The target was cytochrome b5.

Target sequence: MASENSTVDTAYTKFYTREEVAKHNNNTDLWFIIHNKVYNVTEFTTKYHPGGEEVLLEQGGQDCTEVFEDIGHSSDARELMEKFKIGE

Starting binder sequence: SSAEEEEEARVERIHMRTLRKVNRLWQLVKSRRLKRRLRYMAKVMIMADIFGDVEELRKMIRRGRRLVREVADYLGIEDDDQ

Folding the sequences together gives this model.
Amino acid sequence: MASENSTVDTAYTKFYTREEVAKHNNNTDLWFIIHNKVYNVTEFTTKYHPGGEEVLLEQGGQDCTEVFEDIGHSSDARELMEKFKIGE
Amino acid sequence: SSAEEEEEARVERIHMRTLRKVNRLWQLVKSRRLKRRLRYMAKVMIMADIFGDVEELRKMIRRGRRLVREVADYLGIEDDDQ
């Protein structure tokens, strides 16, 4: 039951532990935590090459809420975030 | 619009150049306090690039350039504005 039905996310939400998320910290598999939600930002690893990739990877698998709040945000930013959201 | 897209591209190029300067200075400074400020600024700039709009980018460019100038003055080197 759990292996078949629990892998289908009918509410668009899957739950991850912070320890599990922390493993997604490389240039082929990169996740952020913002406000207890998990975002797949892997596609951005090539954008900052060179000169920024290491900073991006340093945040990989980590809680980035403070940094996210520091930039401010708009309603457009919230919609953009949903595009990358993969769980909680 | 095409003009709006061109402006956003210009802002993005300036943002990336500023980010590279922040990261270069991070490698040069030995002060732990300045290294933390530079790294934090880099993290904020990347976050804005991923999730922010052009206005957030302009704000981060201003903050980043201010920090770059401050650190360059501390190190006694000229801030190359290009």
């Amino acid at each position: 039951m759990a292996s078949e039905n629990s892998t289908v996310d009918t509410a668009y939400t899957k739950f991850y532990t912070r320890e599990e998320v922390a493993k997604h910290n490389n240039n082929t598999d990169l996740w952020f935590i913002i406000h207890n939600k998990v975002y797949n930002v892997t596609e951005f690893t090539t954008k900052y090459h060179p000169g920024g990739e290491e900073v991006l990877l340093e945040q990989g698998g980590q809680d980035c809420t403070e940094v996210f709040e520091d930039i401010g945000h708009s309603s457009d930013a919230r919609e953009l975030m949903e595009k990358f959201k993969i769980g909680e | 619009s095409s003009a709006e897209e061109e402006e956003e591209a210009r802002v993005e190029r300036i943002h990336m150049r500023t980010l590279r300067k922040v990261n270069r200075l991070w490698q040069l400074v030995k002060s732990r306090r300045l290294k933390r400020r530079l790294r934090y600024m880099a993290k904020v700039m990347i976050m804005a690039d991923i999730f922010g709009d052009v206005e957030e980018l302009r704000k981060m460019i201003r903050r980043g350039r201010r920090l770059v100038r401050e650190v360059a003055d501390y190190l006694g080197i000229e801030d190359d504005d290009q």

All structures and binding effects described here were computed, and none was measured.

## Candidate 1: positions 44 and 49

The starting binder received two edits, V to Y at position 44 and D to L at position 49. Computed binding went down sharply. Both sites lay in the binder's second helix, where V44 had rested against target V67 and D70, and D49 had formed a salt bridge with target K47 and a hydrogen bond with Y48. The model could not place the candidate reliably. A bulky ring may not have fitted where valine sat, but the edits could not be judged separately.

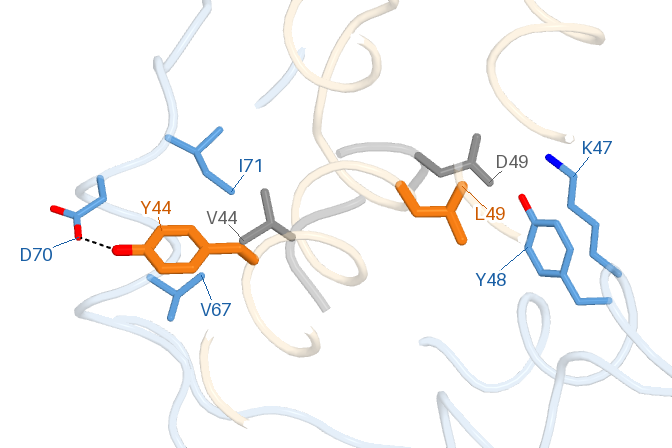
V to Y at position 44 and D to L at position 49 near target K47, Y48, V67, D70 and I71, with old side chains gray, new ones orange and target residues blue. Only one of the repeated predictions is pictured each time, with dashes for its possible hydrogen bonds; the text counts only contacts that most of the models share.

## Candidate 2: positions 43 and 49

Changing K to N at position 43 and D to Q at position 49, again in the starting design, was computed to be unfavorable. Binder K43 had paired with target E58 while lying along Q59 and V67. Neutral amides could preserve neither this salt bridge nor the one from binder D49, a possible explanation, although no dependable structure emerged.

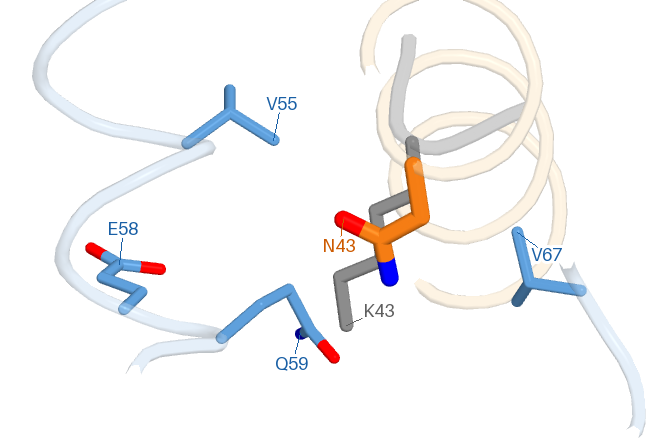
K to N at position 43, beside target V55, E58, Q59 and V67.

## Candidate 3: positions 19 and 40

With L to F at position 19 and Y to W at position 40, the binder was expected to be stronger. In its first helix, L19 had only grazed target Y48, whereas F19 lay against Y48, G52 and V55. Binder W40 kept tyrosine's hydrogen bond and packing with target D70 and also covered E66 and V67. The larger aromatic faces probably buried more surface. Both edits were carried forward in the best design so far.

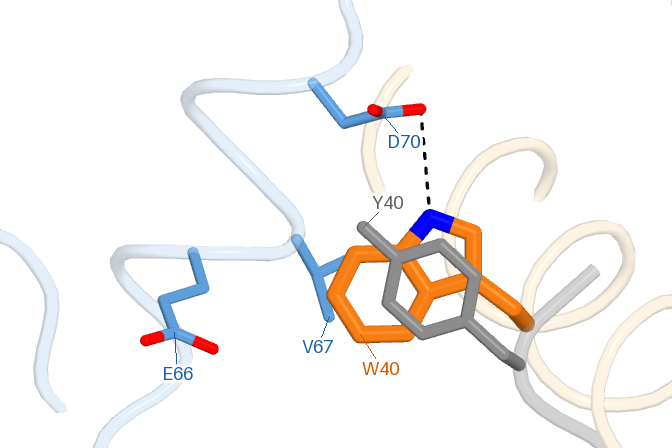
Y to W at position 40, beside target E66, V67 and D70.

## Candidate 4: positions 46 and 63

Editing I to L at position 46 and R to H at position 63 made binding less likely, by the model. Binder L46 met target Y48, V55 and L56 just as isoleucine had. In the third helix, H63 lost arginine's salt bridge and hydrogen bond to target D70. Binder I50 also lost touch with target V41 and F84, so altered packing may have mattered as well as the lost charge.

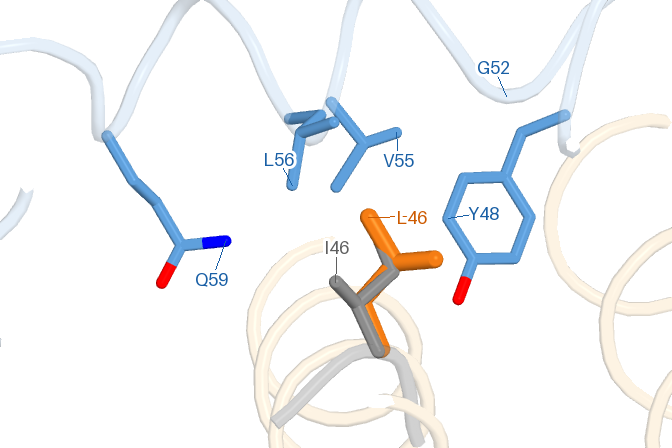
I to L at position 46, among target Y48, G52, V55, L56 and Q59.

## Candidate 5: positions 42 and 44

A much weaker binder was expected from A to I at position 42 with V to L at position 44. Both new side chains kept the old partners, I42 on target V55 and L44 on target V67 and D70. Elsewhere, binder E12 and K43 lost their salt bridges and F19 left target V55. Extra bulk at already occupied sites may have displaced the helix, though the contacts did not clearly explain so large a drop.

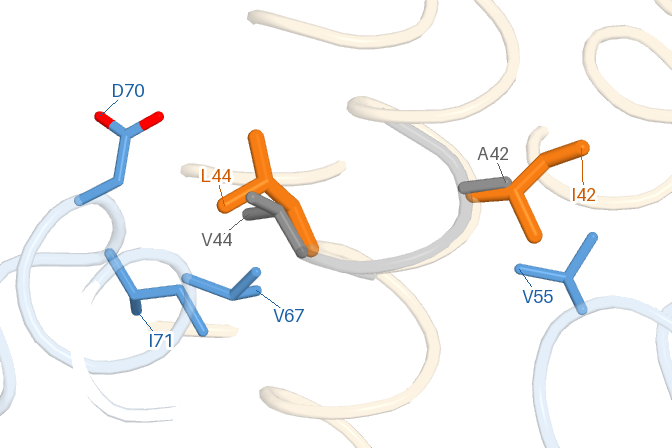
A to I at position 42 and V to L at position 44, near target V55, V67, D70 and I71.

## Candidate 6: positions 48 and 50

This candidate combined A to K at position 48 with I to M at position 50, and computed binding went down. Binder K48 retained target I71, reached H73 and hydrogen-bonded to the G72 backbone. Binder M50 kept target V41 and F44 but exchanged F84 for F32 and L56, while W40 lost its hold on target E66 and its hydrogen bond to D70. The longer, flexible side chains perhaps found new partners at the expense of the existing fit.

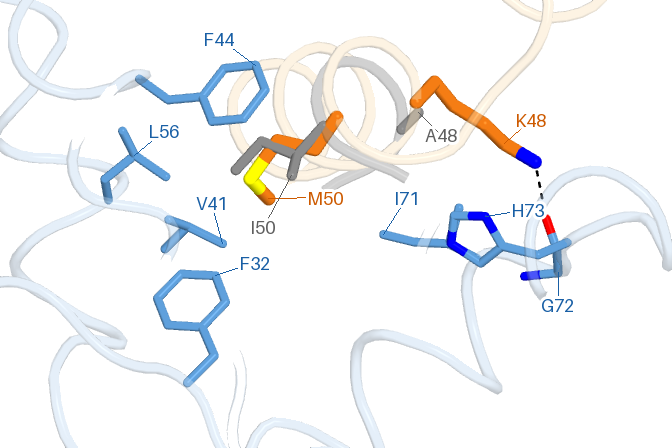
A to K at position 48 and I to M at position 50, near target F32, V41, F44, L56, I71, G72 and H73.

## Candidate 7: positions 49 and 63

Computed binding stayed about level with D to L at position 49 and R to K at position 63, and neither edit was kept. Binder L49 gave up the salt bridge to target K47 but packed against Y48 and hydrogen-bonded to it through its own backbone. Binder K63 only brushed target D70. Neither original salt bridge therefore seemed essential, and leucine's tolerance here cast suspicion on Y44 in candidate 1.

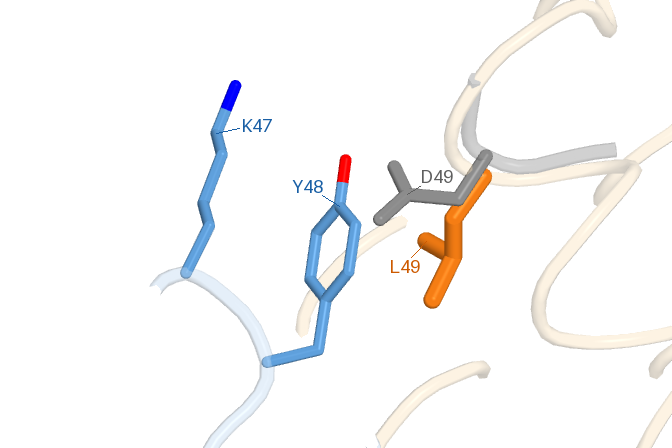
D to L at position 49, beside target K47 and Y48.

## Candidate 8: positions 19 and 40

The edits F to Y at position 19 and W to R at position 40 were computed to be unfavorable. Binder Y19 gained a hydrogen bond to the backbone of target G52 but left V55. Binder R40 formed a salt bridge with target D70 but lost tryptophan's packing across E66, V67 and D70. The new polar links apparently did not repay the lost surface coverage.

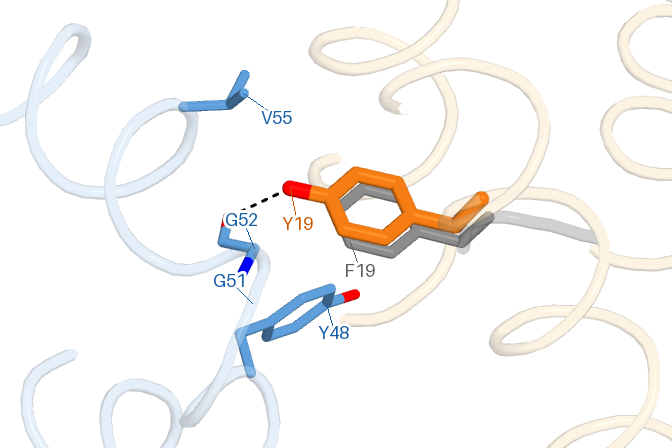
F to Y at position 19, beside target Y48, G51, G52 and V55.

## Candidate 9: positions 42 and 63

Pairing A to N at position 42 with R to K at position 63 left predicted binding essentially unchanged, so the pair was set aside. Binder N42 sat on target V55 as alanine had, and K63 made no lasting contact. Position 42 thus seemed to accept some growth, and arginine's bonds to target D70 again looked dispensable.

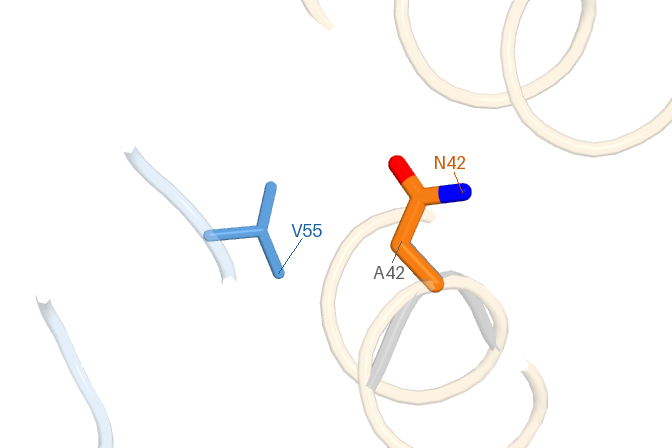
A to N at position 42, beside target V55.

## Candidate 10: positions 23 and 51

After N to Q at position 23 and F to Y at position 51, the design was less likely to bind, by the model. Binder Q23 gained a hydrogen bond to the backbone of target P50, where asparagine had made only glancing contacts nearby. Binder F51 had nestled among target F32, I34, Y39, V41, F68, M81 and F84. Tyrosine kept only F68 and M81 of these and shifted toward I71 and A77, plausibly because its hydroxyl was ill suited to the nonpolar pocket.

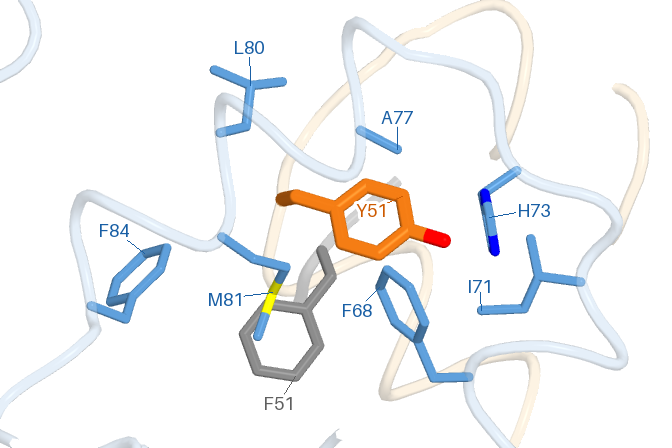
F to Y at position 51, among target F68, I71, H73, A77, L80, M81 and F84.

## Candidate 11: positions 12 and 53

Computed binding fell steeply with E to Q at position 12 and D to W at position 53. Binder E12 had paired with target K47, and D53, in a loop, had skimmed target S74 and L80. No reliable arrangement was found. Because the E12 bridge had also vanished in candidate 7 without a net cost, disruption of the loop was the likelier cause.

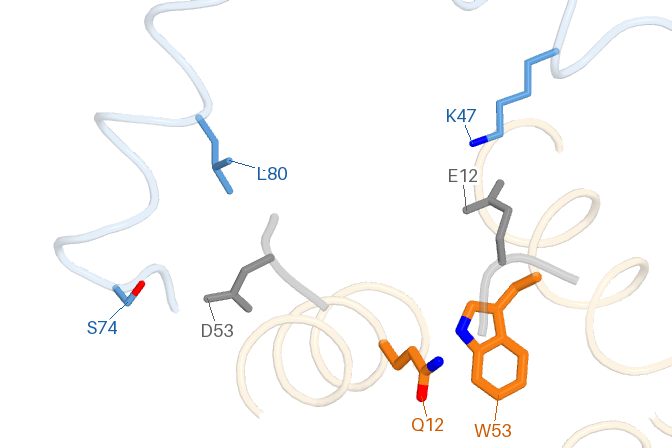
E to Q at position 12 and D to W at position 53, overlaid on the earlier design's pose near target K47, S74 and L80.

## Candidate 12: positions 19 and 20

Replacing F with D at position 19 and R with M at position 20 was computed to be strongly unfavorable. Binder R20 had hardly reached target G51, whereas F19 had covered target Y48, G52 and V55. The new placement was uncertain, but a short, charged side chain would be a poor substitute for a ring on that largely nonpolar patch.

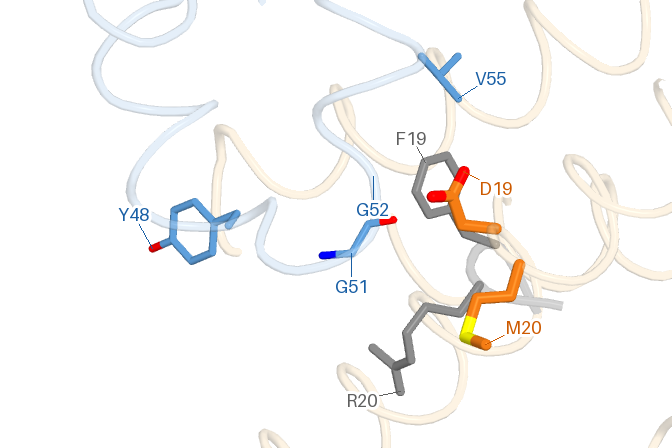
F to D at position 19 and R to M at position 20, near target Y48, G51, G52 and V55.

## Candidate 13: positions 39 and 53

The candidate with R to P at position 39 and D to E at position 53 was expected to be a far weaker binder. Binder R39 had lain on target V55 and paired with E58. Proline would remove that charge and could distort the second helix. However, the model gave no trustworthy complex, and the lengthened loop residue may have contributed.

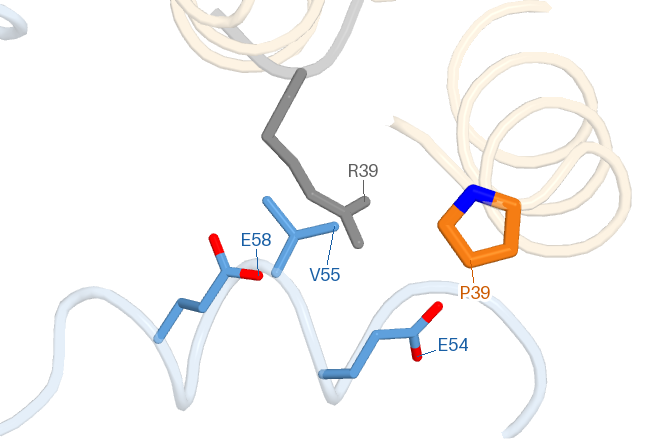
R to P at position 39, overlaid on the earlier design's pose near target E54, V55 and E58.

## Candidate 14: positions 46 and 56

Computed binding went up with I to T at position 46 and E to T at position 56. Binder T46 preserved isoleucine's packing on target Y48, V55 and L56 and added a hydrogen bond to Q59. Threonine, with both a methyl and a hydroxyl, seemed to suit this boundary between nonpolar and polar surface. Binder T56 stayed on target I71 but lost glutamate's hydrogen bonds to S74. The pair entered the best design so far, their separate contributions unresolved.

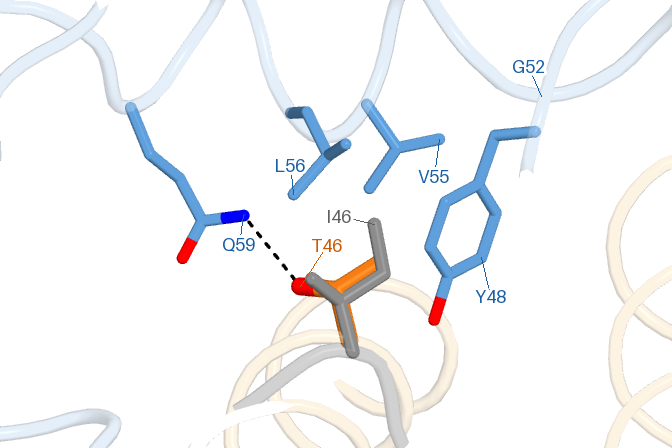
I to T at position 46, among target Y48, G52, V55, L56 and Q59.

## Candidate 15: positions 49 and 60

The edits D to G at position 49 and M to A at position 60 were computed to be favorable. Binder G49 replaced aspartate's contacts with a hydrogen bond from its backbone to target K47. Binder A60 largely withdrew from target I71, while neighboring K59 settled onto I71 and hydrogen-bonded to the G72 backbone. Binder F51 also regained target F32, lost in the previous step. Smaller side chains may have let the helices seat better, and both edits were retained.

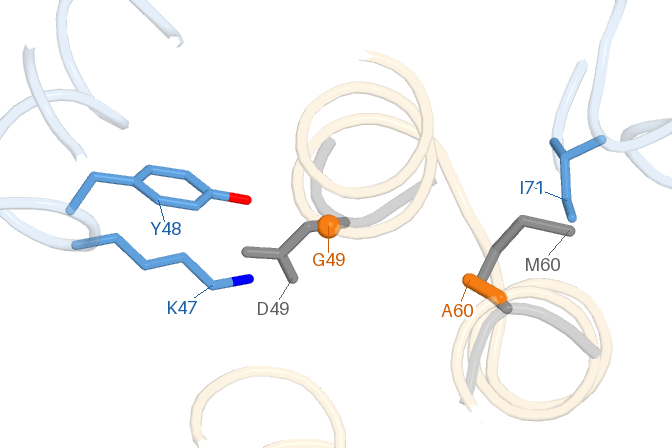
D to G at position 49 and M to A at position 60, near target K47, Y48 and I71.

## Candidate 16: positions 23 and 59

Changing N to T at position 23 and K to E at position 59 was computed to be roughly neutral, and was not adopted. Binder position 23 remained at the fringe of target V55. Binder E59 still packed on target I71 but lost the hydrogen bond to G72, which binder T56 took over, perhaps compensating.

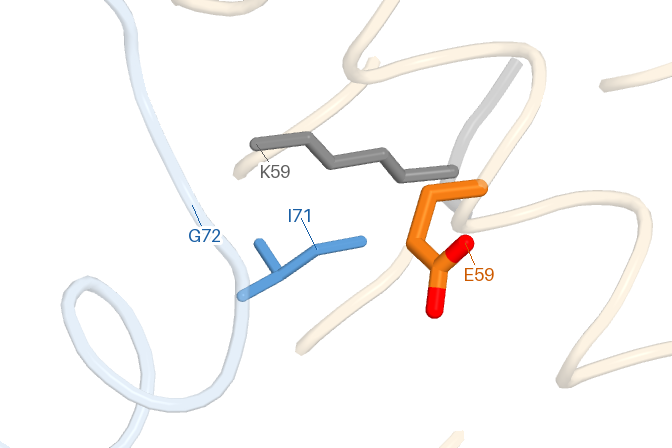
K to E at position 59, beside target I71 and G72.

## What the predictions favored

Candidate 15 was the best overall, with a confidently modelled interface and far better predicted binding than the start. It carried F19, W40, T46, G49, T56 and A60.

Final binder sequence: SSAEEEEEARVERIHMRTFRKVNRLWQLVKSRRLKRRLRWMAKVMTMAGIFGDVETLRKAIRRGRRLVREVADYLGIEDDDQ

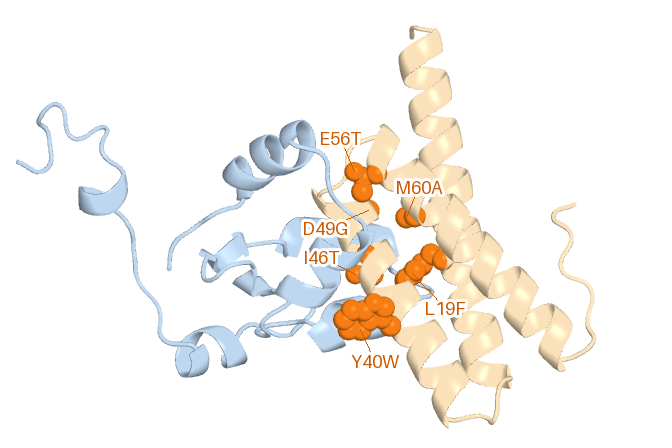
The whole final complex, with the target pale blue, the binder pale orange and side chains that differ from the start as orange spheres.

The predictions favored a nonpolar center, with binder M47, I50 and F51 against the target's hydrophobic cluster around F32, F44 and F68. Aromatic rings flanked it, binder F19 on target Y48, G52 and V55 and binder W40 on target E66, V67 and D70. Binder R39 and K43 supplied positive charge beside target E58, and the small, partly polar T46 reached target Q59. Compact residues at binder positions 49, 56 and 60 accompanied gains, while salt bridges from positions 12, 49 and 63 appeared optional.

Because edits came in pairs, the cautions were inferences. The predictions argued against enlarging binder V44, adding polarity at positions 19 or 51, exchanging W40 for a charge, lengthening positions 48 and 50 together, placing proline in the second helix, or enlarging loop residue D53, which ended up hydrogen-bonded to target S74.